Biochemist: A phenylalanine on one of the target's helices lies against the middle helix of our 65-residue minibinder. The target is a PpiC domain-containing protein from Neisseriaceae.

Target sequence: MKRIHTWLTATMLAVSLPAALALDIKPVDNIVAIVNDDVITRQELDLVTAQMRSQLPNGQNISTADLQQQALAQLIRKDLLVQAAKRANIRLSNADINEAIEQFAVQRNMSVKELIQRIAKEGINENQLRRTMTENLLAQKIEQSEVMGKSQVSDAEIDDAIARAQQEGRQLPPPVTAYSYHVQHILLKNDNDITRKLIEQIAQQARSGASFEQLARQYSQDGSAQNGGDLGWIIDGETVPPFEAAVKSLQPGQISMPVRTQFGWHVIRLVDVRSNDSPQERQRNGMRAVLVQEKREILLQNFLKQLHDQAYINIRPLD

Starting binder: MESAREELWKLFYNGKFSATDYLYFFQFLLLVILIKDLSPEEQEKAYKEFLEEFKEAKKEYNRFI

How do they meet?

Structural biologist: That phenylalanine, Phe104, touches binder Gln27, Leu30 and Leu34 on helix 2. Helix 1 lies along target Ser54 to Pro57, and helix 3 reaches target Glu143 and Glu244. All structures and outcomes here are computed, so they are plausible but unconfirmed by measurement. Each mutant carries binder edits and is compared with the parent, the best design so far.

Biochemist: What does F17M/F26V/E60F do?

Structural biologist: Predicted affinity is much lower. In the parent, loop residue Phe17 rests on target Gln74, Phe26 grazes target Asn136, and Glu60 sits near the like-charged target Glu244. Any relief from repulsion is apparently outweighed, but the mutant cannot be placed reliably, and no single edit can be blamed.

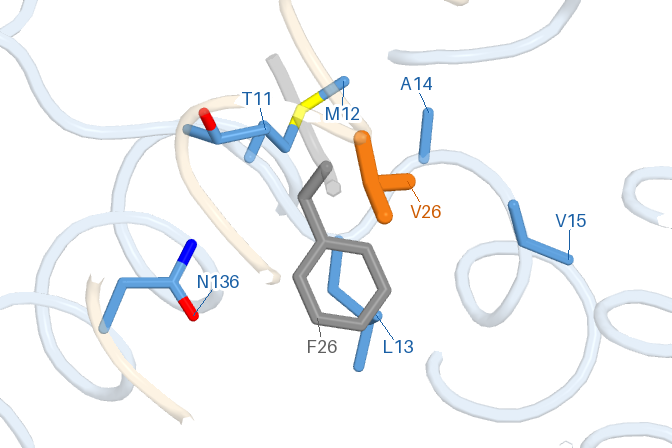
F26V, overlaid on the parent's pose near target Asn136 and Thr11 to Val15, with the old side chain gray, the new one orange and the target blue. Throughout, dashed lines are the polar contacts of just the one model drawn; the description keeps to bonds found in a majority of the models.

Biochemist: And Y22Q?

Structural biologist: It is predicted to strengthen binding greatly, and this mutant becomes the parent. Tyr22, on helix 2, lay against target Gln74 and Lys78 and hydrogen-bonded to the former's backbone. Glutamine only brushes target Arg77, Lys78, Leu81 and Asn136. The binder shifts, bringing its Trp9 against target Met52 and losing some helix 3 hydrogen bonds. I infer that a slimmer, flexible side chain suits this largely polar spot.

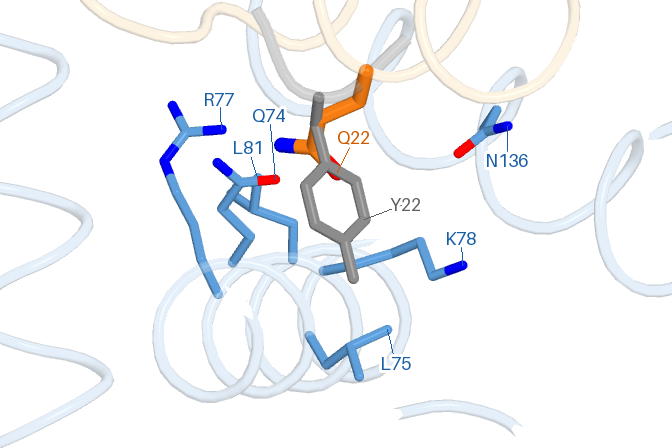
Y22Q among target Gln74, Arg77, Lys78, Leu81 and Asn136.

Biochemist: How about E6Q/Q22W/L30T?

Structural biologist: That mutant is far less likely to bind, by the model, and has no dependable placement. Binder Glu6 had no lasting contact, but Leu30 lay on target Phe104 and Ile119. Threonine offers them less hydrophobic surface, while tryptophan returns bulk to position 22. Either could be responsible.

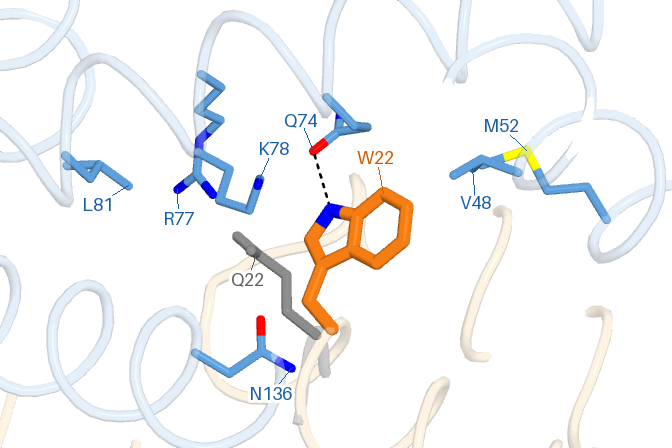
Q22W with target Met52, Gln74, Arg77, Lys78 and Asn136.

Biochemist: What happens with W9Y/S18V/F25I?

Structural biologist: Predicted binding is about the same, so the parent stays. Tyr9 keeps tryptophan's contacts with target Gln55 to Pro57 but loses Met52, and Val18 remains peripheral. Position 25 moves from target Gln51 to Gln74 and Gln55. As the binder shifts, helix 1 gains hydrogen bonds while its Phe17 loses contact, changes that may cancel.

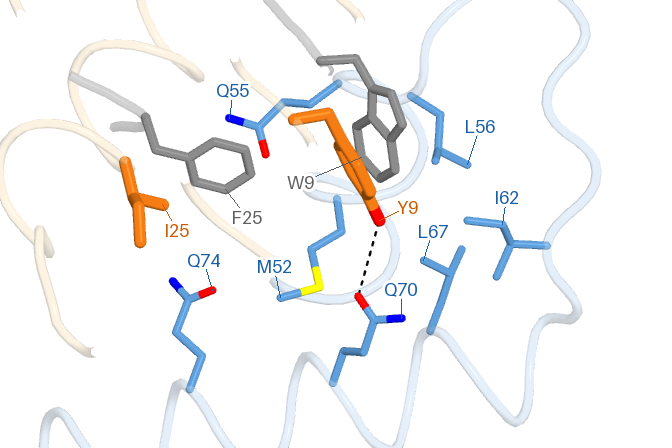
W9Y/F25I with target Met52, Gln55, Leu56 and Gln74.

Biochemist: And V32W?

Structural biologist: Predicted affinity hardly moves, and the edit is not kept. Val32 had no regular partner, whereas tryptophan reaches from helix 2 to target Ser54 and Gln55 in a shifted pose. Covering these polar residues seems to earn little.

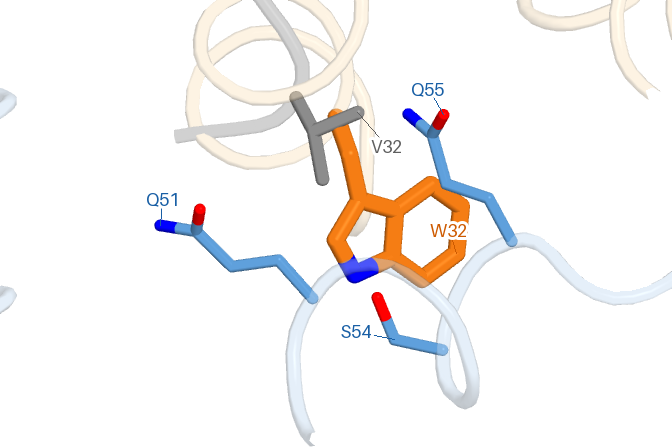
V32W beside target Gln51, Ser54 and Gln55.

Biochemist: What about N62D?

Structural biologist: It leaves predicted binding essentially unchanged, and the parent stands. On helix 3, aspartate forms a salt bridge with target Arg296, where asparagine had no stable contact. The cost of stripping water from both charges may offset their attraction.

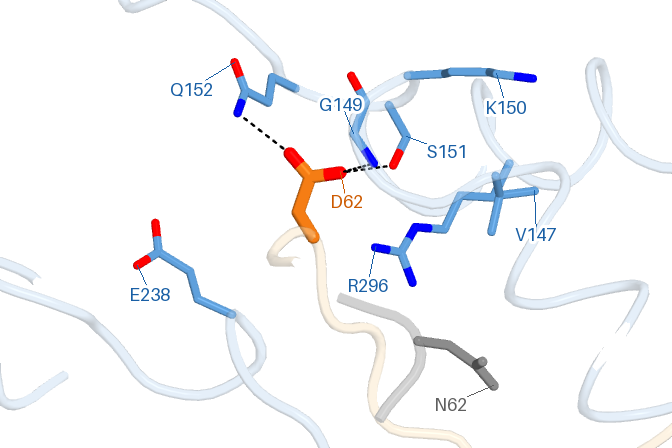
N62D near target Val147, Glu238 and Arg296, with the parent overlaid on the mutant's pose.

Biochemist: How does L31H fare?

Structural biologist: It is predicted to weaken binding sharply. Leu31, on helix 2, lay against target Arg108, and the model finds no convincing arrangement with histidine. Leucine can cover the hydrocarbon part of an arginine side chain, which a polar, sometimes positive ring probably does poorly.

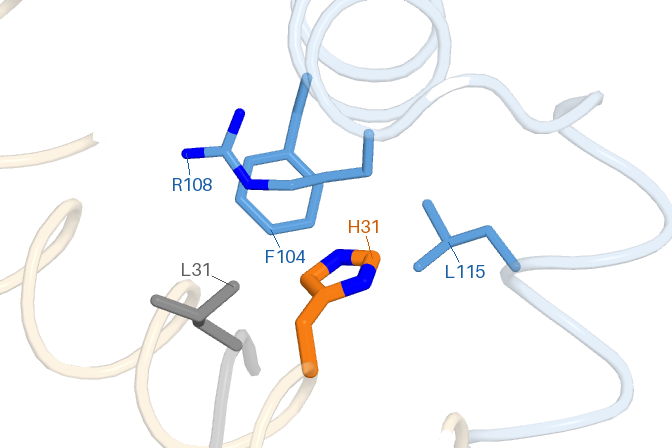
L31H, overlaid on the parent's pose, with target Phe104, Arg108 and Leu115.

Biochemist: And L23Y/L29Y/V32W?

Structural biologist: Predicted affinity is higher, and all three edits carry forward. Tyr23 keeps leucine's contacts with target Met133 and Asn136 and adds Leu137 and Gln140. Tyr29 keeps target Gln51 and adds Ile124, while binder Trp32 meets target Ser54. The pose shifts, and binder Gln22 now hydrogen-bonds to target Asn136. Since V32W alone was neutral, the tyrosines are the likelier contributors, perhaps because they suit mixed polar and hydrophobic surfaces.

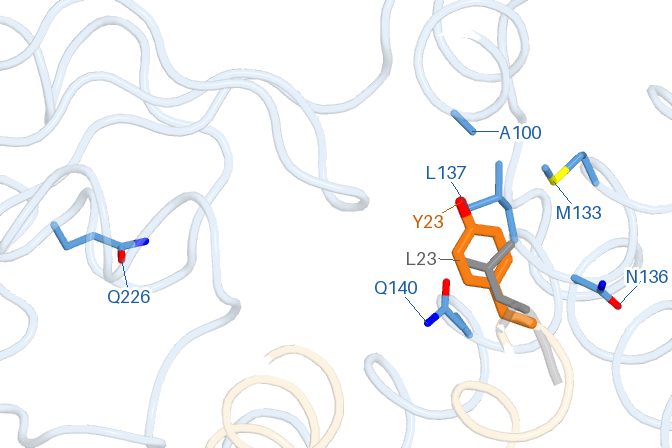
L23Y with target Met133, Asn136, Leu137 and Gln140.

Biochemist: What does R5I/Y13S/L34Q give?

Structural biologist: Much weaker predicted binding, with no trustworthy pose. Binder Arg5 hydrogen-bonded to the backbone of target Ser54 and Leu56, and Tyr13 touched target Gln70. Binder Leu34 nestled among target Phe104, Met110, Leu115 and Arg118. Isoleucine's side chain cannot donate those bonds, serine is short, and glutamine is polar for so greasy a pocket, so each edit is suspect.

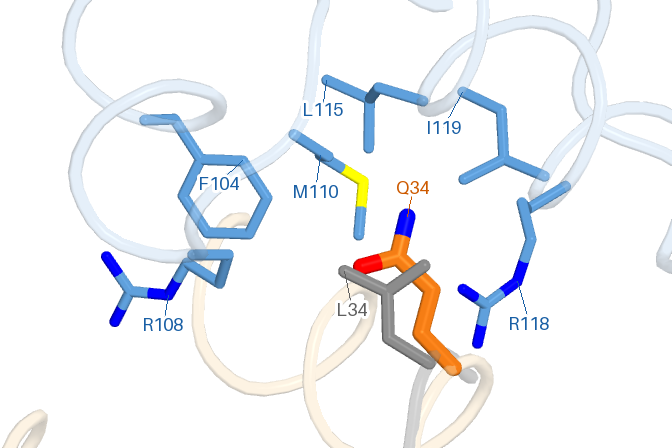
L34Q, overlaid on the parent's pose, among target Phe104, Met110, Leu115 and Arg118.

Biochemist: And N62D on this parent?

Structural biologist: Again predicted affinity is about level, and the edit is left behind. Asn62 had a backbone hydrogen bond to target Arg296, whereas aspartate only skims that residue and Gln293. New hydrogen bonds from binder Tyr13 and Phe17 may compensate.

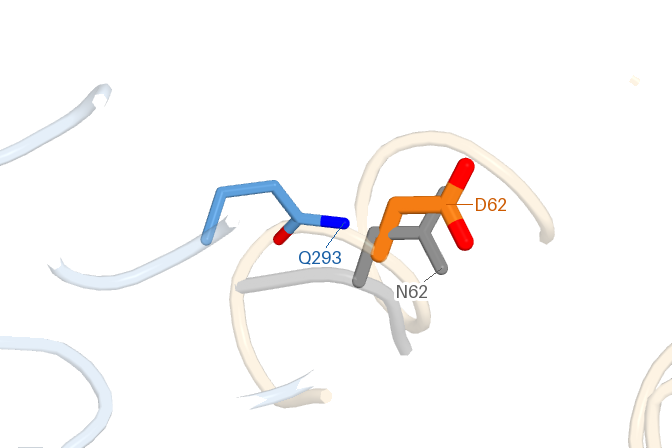
N62D beside target Gln293.

Biochemist: How about R5G/F17Y/A19S?

Structural biologist: This mutant is less likely to bind, by the model. Ser19 adds hydrogen bonds to target Ala139 and Glu143, which alanine already touched. However, Gly5 loses arginine's backbone partners, Tyr17 loosens from target Gln74 and Arg77, and binder Gln22 loses its bond to target Asn136. The losses seem to dominate.

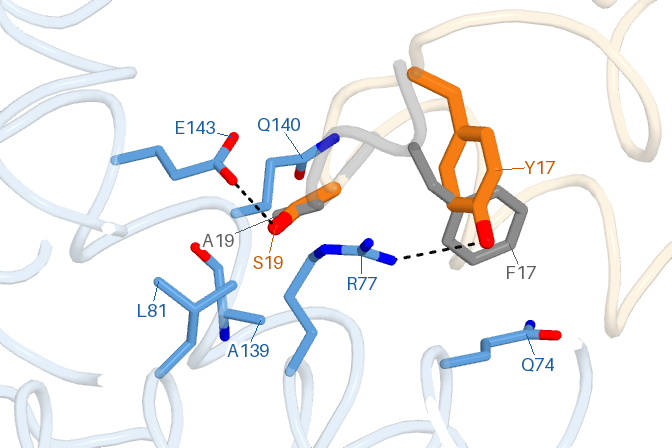
A19S/F17Y with target Gln74, Arg77, Ala139, Gln140 and Glu143.

Biochemist: What about E6D/T20I/N62D?

Structural biologist: Predicted binding is stronger, making this the new parent. Yet each edited position loosens: Asp6 draws back from target Pro57, Ile20 loses threonine's hydrogen bond to target Gln140, and Asp62 loses the bond to target Arg296. Elsewhere, binder Tyr61 settles on target Gln140, and the binder's Phe17 backbone bonds to target Arg77. N62D alone was neutral, so another edit or the combination presumably matters, but the contacts offer no clear explanation.

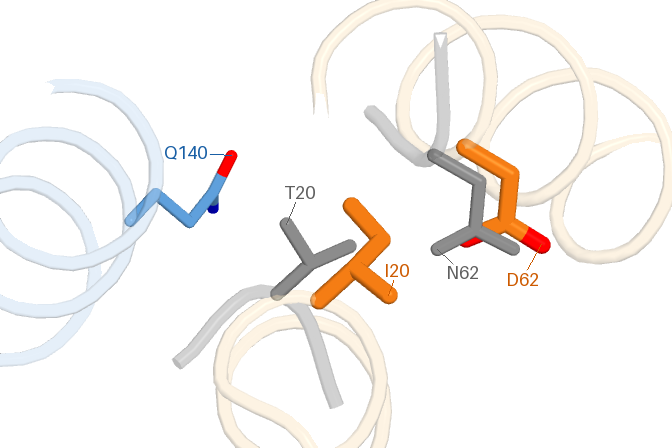
N62D/T20I with target Gln140.

Biochemist: And R5K/E7K/F17G?

Structural biologist: The model finds it about as likely to bind, so the parent remains. Lys5 trades arginine's hydrogen bonds for contact with target Gln55, position 7 stays unengaged, and Gly17 gives up target Gln74 and the bond to Arg77. Binder Tyr13 gains contact with target Gln70. Apparently neither Arg5 nor Phe17 is indispensable.

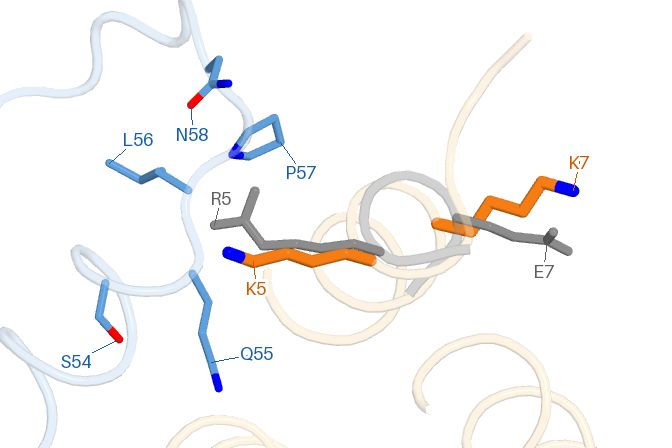
R5K/E7K with target Ser54 to Asn58.

Biochemist: What happens with F17I/F26M/I33P?

Structural biologist: Predicted affinity is far lower. Ile17 only grazes target Gln74 and Arg77. Binder Phe26 covered target Leu129, Thr132 and Met133, but methionine keeps only Thr132. Pro33 retains target Glu122 but loses Ile119, and proline may distort helix 2. Because glycine was tolerated at 17, I suspect the helix 2 edits, though neither is isolated.

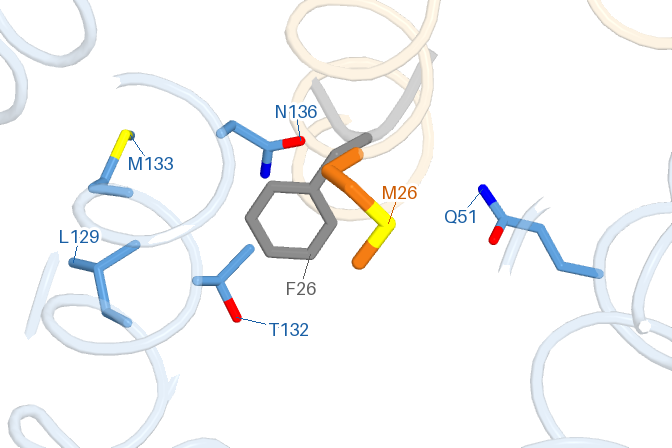
F26M with target Leu129, Thr132, Met133 and Asn136.

Biochemist: How does F64G fare?

Structural biologist: There is little change in predicted binding, and the parent is retained. Phe64, on helix 3, touched target Met148, Gly237, Pro241 and Glu244. Glycine merely brushes target Arg296, and neighbouring binder Ile65 loses contacts too. This end may contribute less than its packing suggests.

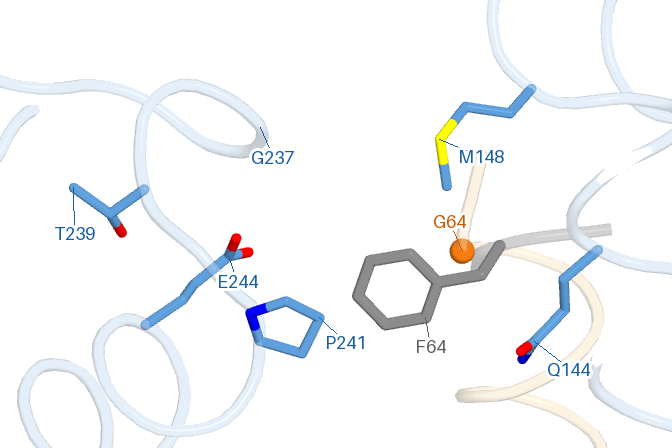
F64G with target Met148, Gly237, Pro241 and Glu244.

Biochemist: And I20V/L34R/D62A?

Structural biologist: Together they are predicted to weaken binding greatly, leaving no reliable pose. Binder Ile20 and Asp62 made only glancing contacts, whereas Leu34 occupied the pocket around target Phe104. Arginine would bring charge into that hydrophobic site, near target Arg118. That is the likeliest cause, though the other edits are not excluded.

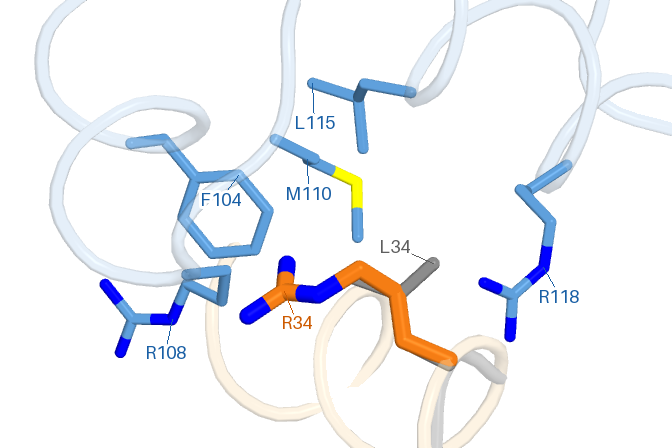
L34R, overlaid on the parent's pose, with target Phe104, Arg108, Met110, Leu115 and Arg118.

Biochemist: Which design is best overall?

Structural biologist: The one carrying E6D/T20I/Y22Q/L23Y/L29Y/V32W/N62D. Its predicted affinity is much higher than the starting binder's, and its interface is modelled with confidence.

Its sequence: MESARDELWKLFYNGKFSAIDQYYFFQFYLLWILIKDLSPEEQEKAYKEFLEEFKEAKKEYDRFI

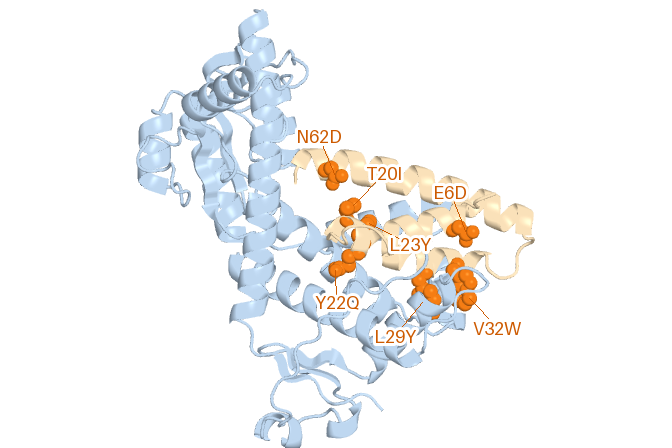
The whole final complex, with the target pale blue, the binder pale orange and side chains that differ from the start as orange spheres.

Biochemist: So what does this target want from a binder?

Structural biologist: The predictions favor an interface carried by helix 2. Binder Leu30, Ile33 and Leu34 supply aliphatic side chains to the patch around target Phe104 and Ile119, and Leu31 lies against target Arg108. Aromatic binder residues appear to suit the neighbouring surface, with Tyr23 and Phe26 around target Met133 and Tyr29 at target Ile124. Binder position 22, beside target Lys78 and Asn136, favors glutamine over a bulky ring. Of these preferences, only those at 22 and 31 rest on single edits.

The predictions argue against polar or charged replacements for those leucines, shrinking Phe26, and proline in helix 2. Binder positions 5, 9, 17, 62 and 64 tolerate some change, and an extra salt bridge or added packing at the margins need not raise predicted affinity.